# Changes to a nanobody against a HicA family toxin

The target was a type II toxin-antitoxin system HicA family toxin from Planctomycetota.

Target sequence: MKRLSGKDMCRALERKGWRFARIKSSHHIYISPDGLRSVPVPVHGNKTLPIGTQRVFMRQTGLSTADL

Starting nanobody, numbered sequentially along the chain: QVQLVESGGGLVQAGGSLRLSCAASGRTFSIKAYGWFRQAPGKEREFVAAIDLLVDRTYYADSVKGRFTISRDNAKNTVYLQMNSLKPEDTAVYYCAAIRALVVTVGTAGKYNYWGQGTQVTVSS

Predicted starting complex, target first:
Amino acid sequence: MKRLSGKDMCRALERKGWRFARIKSSHHIYISPDGLRSVPVPVHGNKTLPIGTQRVFMRQTGLSTADL
Amino acid sequence: QVQLVESGGGLVQAGGSLRLSCAASGRTFSIKAYGWFRQAPGKEREFVAAIDLLVDRTYYADSVKGRFTISRDNAKNTVYLQMNSLKPEDTAVYYCAAIRALVVTVGTAGKYNYWGQGTQVTVSS
């Protein structure tokens, strides 16, 4: 599985129509296109996300490996 | 873990008001949203209101918009549902629920991780 940084995850979400809402601490908060879901993406420079965290993001946001 | 305890339910005449409270305890720092759901006898549990703490937004079912208000007292770890202009159709057990999951999904009961025991609200004609 391609490993993503928090910044990479944000870009993937944006490509799928999610919108940036705000930053809270080191978390960039995104809202889904229909406005009914939100997700906090941890961003620490170019550091890759822990693989478990990336898997949870993909499962819960509907991102596939093709979207990476 | 998180415990949720509802209170404030009871019997009220149509047109009246009630305020429900949901006290949260335990590891509440991880909670990202609170919601209220209700279930009348013989019906499916339905969404009433939610507050998404990530984006500071409130959400309401169409059937309660303008009559119900969700709010939160951060200092007390307590969520409220102010119910005004009550109707007999509002009669139900009201449940408080919370989301700890990474993605907050309001409006869908299956996405909530923690649930209270419920408090009965009965609205008489």

All structures and binding outcomes here are computed predictions that await testing by experiment.

## 1. D52N and G107K

The mutant carrying D52N and G107K was inferior by the score to the starting design, which remained the reference. In CDR2, Asn52 kept the hydrogen bond that Asp52 had made to target Ser38. In CDR3, Lys107 reached target Leu36, where glycine had made no lasting contact, but binder Val103 lost its contact with target Arg37. Neither change could be blamed individually.

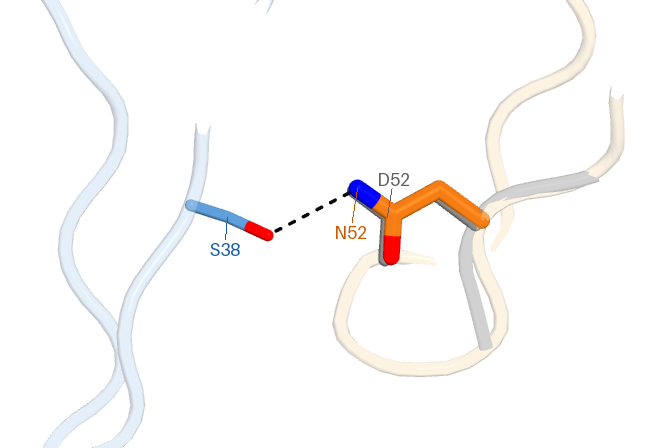
D52N beside target Ser38, with the old side chain in gray, the new one in orange and the target in blue. Only one of the repeated predictions is pictured each time, with dashes for its possible hydrogen bonds; the description keeps to bonds found in a majority of the models.

## 2. D52H, L54H, D56Y and T105M

Combining D52H, L54H, D56Y and T105M gave a far inferior score. No reliable pose emerged. In the reference, Leu54 lay against target Ile29, Ser38, Val39 and Pro40, and Asp56 formed a salt bridge with target Arg22. Making the former polar and removing the latter's charge may both have hurt.

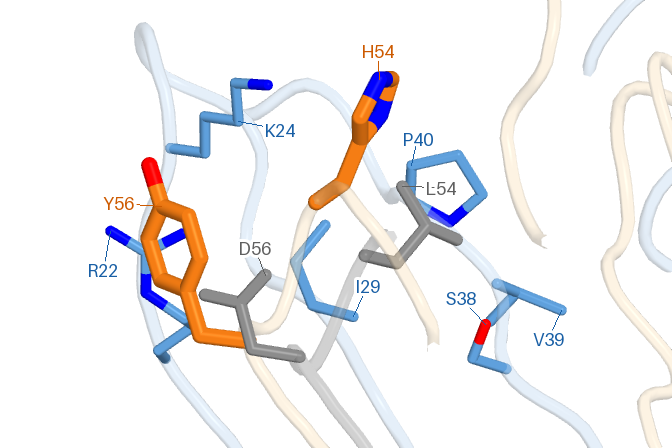
L54H and D56Y with target Arg22, Lys24, Ile29 and Ser38 to Pro40.

## 3. D52T, D56R, V104T and V106P

With D52T, D56R, V104T and V106P, the mutant was again far inferior, and its placement was uncertain. The reference paired backbone to backbone with the target, Val104 with target Ser38 and Val106 with target Leu36. Proline lacks an amide hydrogen and could have disrupted this pairing, while binder Arg56 may have repelled target Arg22.

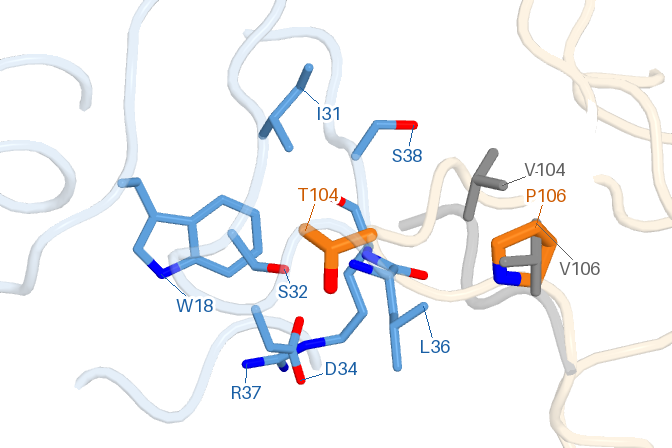
V104T and V106P overlaid on the reference pose, near target Leu36, Arg37 and Ser38.

## 4. V55A and R57K

V55A with R57K left the score about level, and the reference was retained. Binder Ala55 still touched target Ile31, and Lys57 settled against that residue, which Arg57 had only grazed. Binder Leu53 gained a backbone hydrogen bond to target Arg22, while the binder lost its Asp56 salt bridge and the contact from Leu54 to target Ser38. The gains and losses may have cancelled.

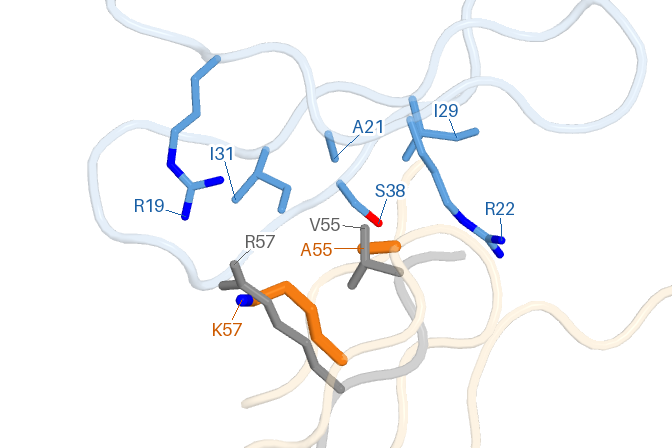
V55A and R57K near target Arg19, Arg22, Ile29 and Ile31.

## 5. L53I and Y59R

The pair L53I and Y59R proved greatly inferior by the score. Binder residue 53 stayed at the margin of the interface. Tyr59 had hydrogen-bonded to the backbone of target Gly35, whereas Arg59 only brushed target Leu36, and the backbone bond from binder Val106 to that leucine also disappeared. A looser hold on this target loop was a plausible cause, though the changes were not separated.

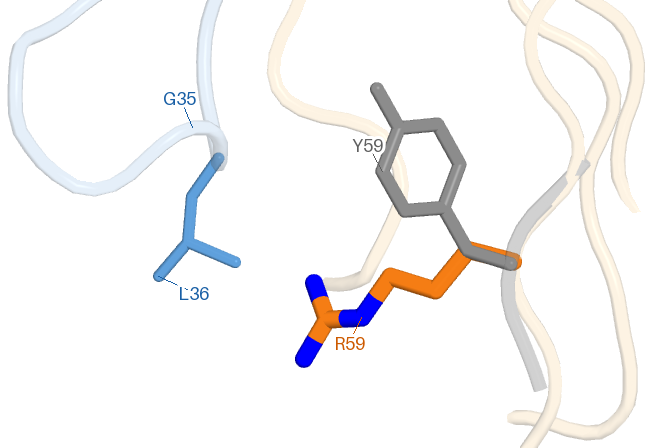
Y59R beside target Gly35 and Leu36.

## 6. L54P and R57Y

L54P and R57Y together produced a far inferior mutant. It had no dependable pose. Proline at binder position 54 would remove much of leucine's nonpolar surface and constrain a backbone that had bonded to target Arg22. Tyr57, replacing an arginine that scarcely reached target Ile31, could also have contributed.

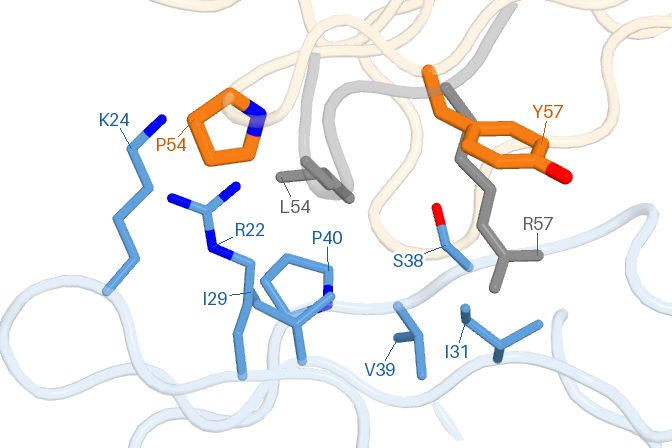
L54P and R57Y overlaid on the reference pose, with target Arg22, Ile29, Ile31 and Pro40.

## 7. D52N, V55I, V106I and G110E

The mutant with D52N, V55I, V106I and G110E was superior by the score and became the reference. Ile55, one carbon larger than valine, touched target Ile29 as well as Ile31. Asn52 preserved the hydrogen bond to target Ser38, Ile106 preserved the backbone bond to target Leu36, and Glu110 made no persistent contact.

Nearby, binder Leu102 exchanged target Pro40 for Thr53, Leu54 lost target Ser38, and Val103 lost target Arg37. Fuller coverage of the two target isoleucines may have helped, but none of the four changes was tested alone.

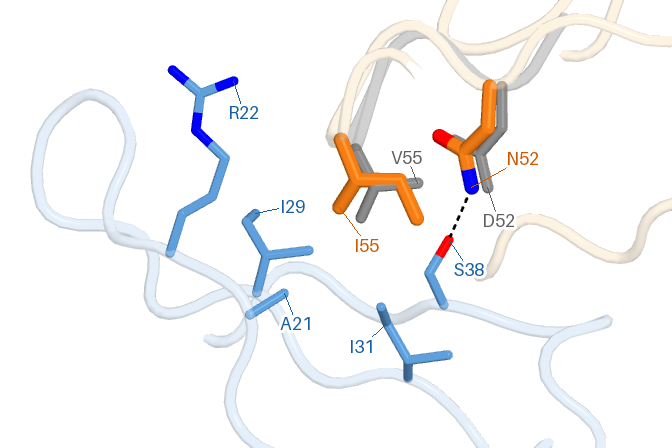
V55I and D52N with target Ala21, Arg22, Ile29, Ile31 and Ser38.

## 8. N52H

On its own, N52H made the score far inferior to that of the new reference. His52 still hydrogen-bonded to target Ser38 and also pressed against it, while binder Ile55 gained contact with target Arg22. These contacts did not explain the decline, although the ring may have been too bulky for a site that accepted Asp and Asn.

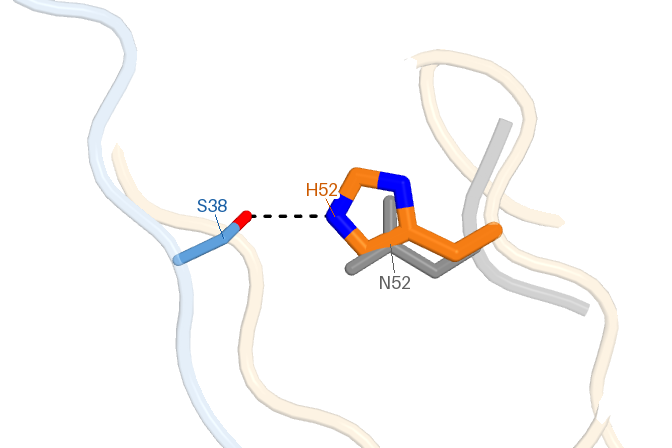
N52H next to target Ser38.

## 9. T105I

The T105I mutant came out inferior. Both side chains rested against target Arg37, but binder Ile55 lost its contact with target Ile29. Threonine's hydroxyl may have suited the surroundings of a charged arginine better than a larger, wholly nonpolar group did.

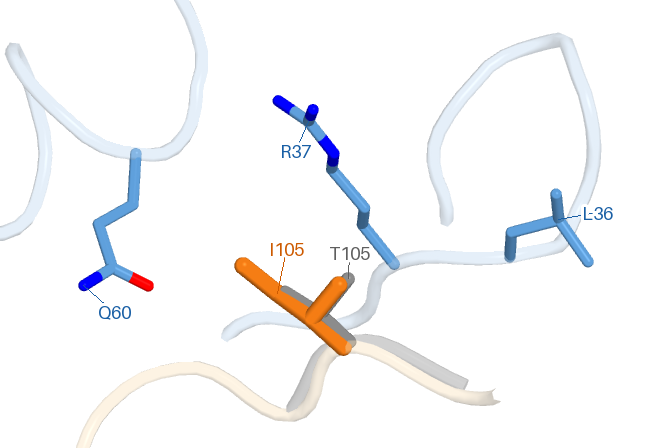
T105I with target Leu36, Arg37 and Gln60.

## 10. N52K and K111T

Changing N52K and K111T together left the design far inferior by the score. The complex could not be modelled with confidence. Binder Lys111 had only skimmed target Gln60, so replacing the compact Asn52 at target Ser38 with a long, charged lysine seemed the likelier cause, though this was not isolated.

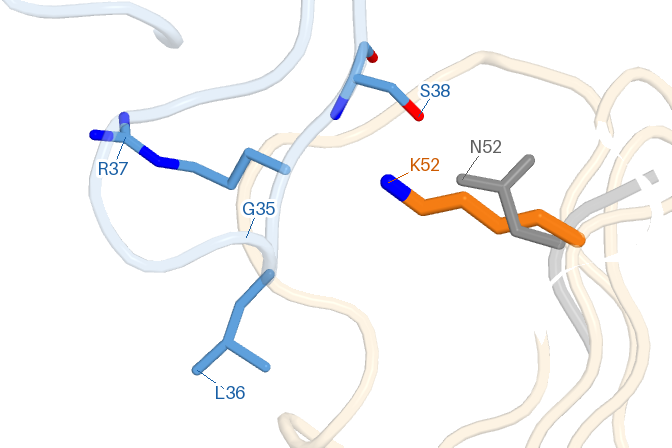
N52K overlaid on the reference pose, beside target Gly35 to Ser38.

## 11. L54Y

L54Y alone was inferior by a wide margin. Tyr54 met target Ile29 and Pro40 as leucine had, but binder Leu102 gained target Pro40 and lost target Thr53. The rigid aromatic ring may have fitted this nonpolar patch poorly and disturbed the adjacent CDR3 packing.

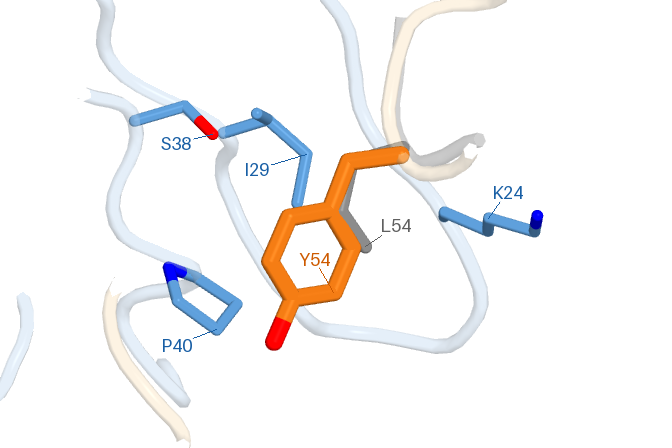
L54Y among target Lys24, Ile29, Ser38 and Pro40.

## 12. A101G

After A101G the score was essentially unchanged, and the change was not adopted. Neither alanine nor glycine at this CDR3 position held a contact with the target, consistent with a dispensable methyl group.

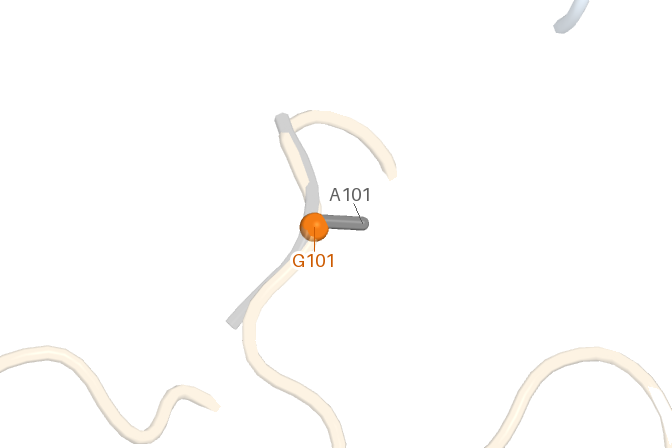
A101G, with no target residue near enough to show.

## 13. V103H

V103H yielded a greatly inferior mutant. Binder Val103 had nestled against target Val39, Phe57 and Gln60. Histidine kept only Gln60 of these, while adding a backbone hydrogen bond with target Ser38, and binder Leu102 lost target Thr53. The new bond apparently could not compensate for the lost hydrophobic packing.

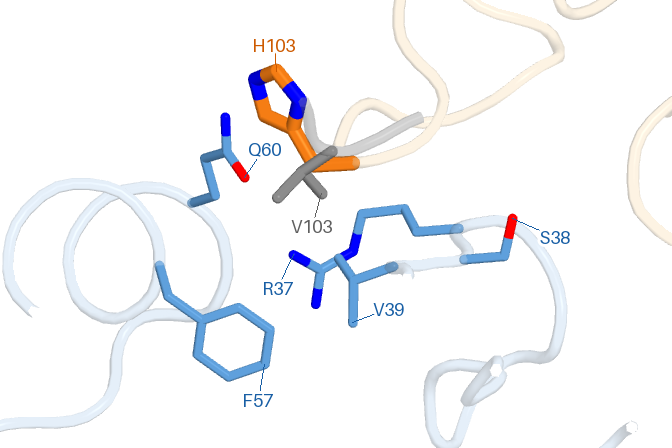
V103H with target Arg37, Ser38, Val39, Phe57 and Gln60.

## 14. R100T and A101G

Together, R100T and A101G were superior by the score, and both were carried forward. Neither binder position had a stable target contact before or after, so the contacts offered no explanation. Because A101G alone had been neutral, the gain pointed to R100T, alone or with the glycine, perhaps through the shape of CDR3.

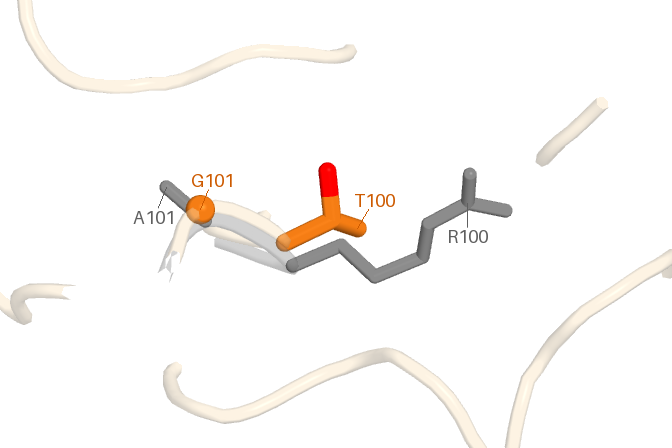
A101G and R100T, with no target residue close enough to draw.

## 15. N52L, L53R, L54V and D56R

The set N52L, L53R, L54V and D56R scored as far inferior. No trustworthy pose was found. In the reference, Asn52 bonded to target Ser38, Leu53 made a backbone hydrogen bond to target Lys24, Leu54 covered target Ile29 and Pro40, and Asp56 paired with target Arg22. Removing a polar group, shortening a nonpolar one and adding two arginines near basic target residues could all have contributed.

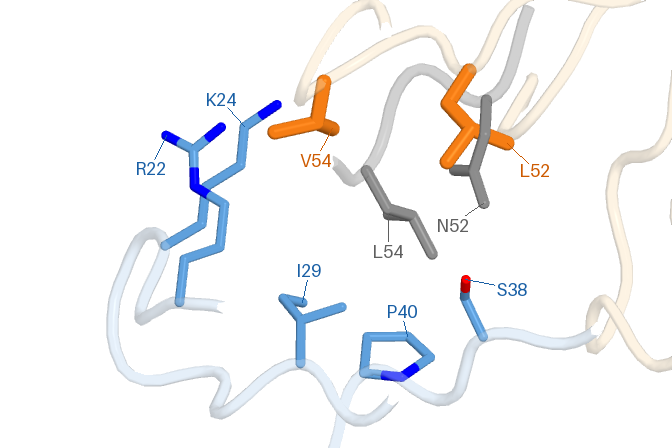
L54V and N52L overlaid on the reference pose, with target Arg22, Lys24, Ile29, Ser38 and Pro40.

## 16. G107K

As a single change, G107K was superior and entered the reference. Lys107 lay against target Leu36, probably through its aliphatic stem, and binder Ile106 now packed there too. The same change had accompanied D52N in the inferior first mutant, so either it depended on the intervening changes or D52N had carried a cost there.

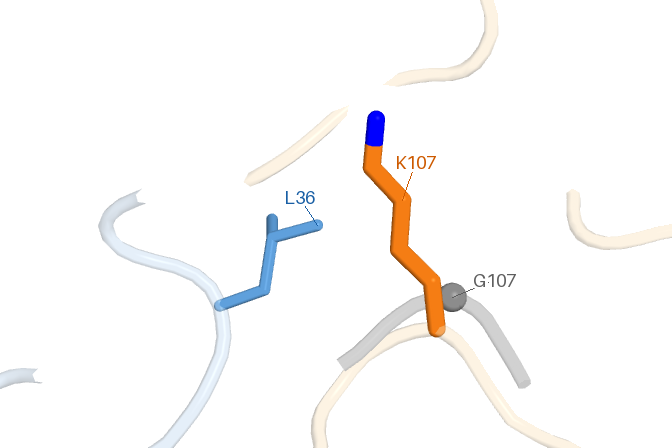
G107K beside target Leu36.

## 17. L54I and R57K

L54I with R57K was far inferior by the score, and the reference stood. Ile54 still touched target Ile29 and Pro40. Binder Arg57 had sat near the like-charged target Arg19, whereas Lys57 made no regular contact. Binder Leu53 lost its backbone hydrogen bond to target Lys24, and Ile55 gained one to target Arg22. Since R57K had been tolerated alongside V55A, branching next to the backbone at position 54 was the more likely problem, though unproven.

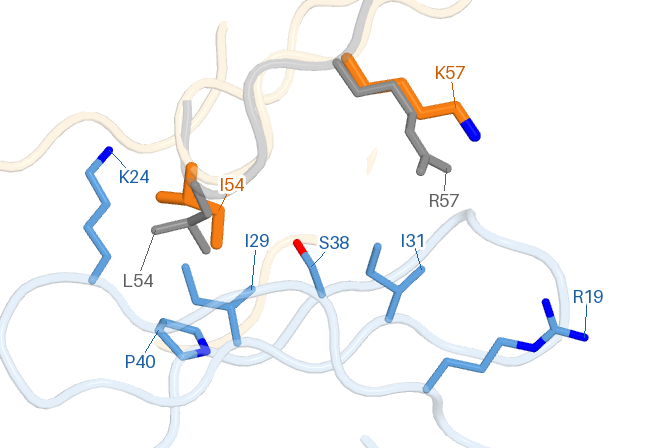
L54I and R57K with target Arg19, Lys24, Ile29, Ile31 and Pro40.

## The resulting design and the target's preferences

Mutant 16 was the best overall, far superior by the score to the start and with a confidently predicted interface. It carried D52N, V55I, R100T, A101G, V106I, G107K and G110E.

Final sequence: QVQLVESGGGLVQAGGSLRLSCAASGRTFSIKAYGWFRQAPGKEREFVAAINLLIDRTYYADSVKGRFTISRDNAKNTVYLQMNSLKPEDTAVYYCAAITGLVVTIKTAEKYNYWGQGTQVTVSS

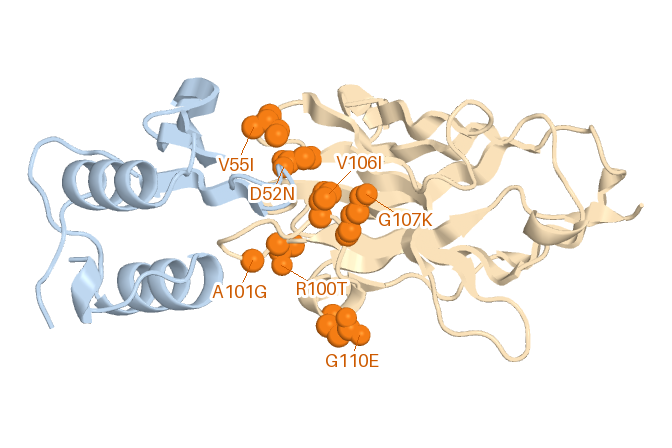
The whole final complex, with the target in pale blue, the binder in pale orange and the side chains that differ from the start as orange spheres.

The predictions favored a CDR3 that paired its backbone with the target, at Val104 with target Ser38 and at Ile106 with target Leu36. Aliphatic side chains flanked this pairing: Leu102 on target Thr53, Val56 and Phe57, and Val103 on target Val39, Phe57 and Gln60. Threonine was preferred to isoleucine at binder position 105, and lysine to glycine at 107.

In CDR2, they favored a compact hydrogen-bonding Asn or Asp at 52 for target Ser38, leucine at 54 for target Ile29 and Pro40, and an aliphatic residue at 55 for target Ile31. The best design also retained Asp56 opposite target Arg22 and Tyr59 at target Gly35.

The clearest binder changes to avoid were histidine at 52 or 103 and tyrosine at 54, each predicted to be very costly alone. Proline at 54 or 106, arginine at 56 or 59, and the other replacements tried for Asp or Asn at 52 and for Leu54 were disfavored too, but were seen only in combinations.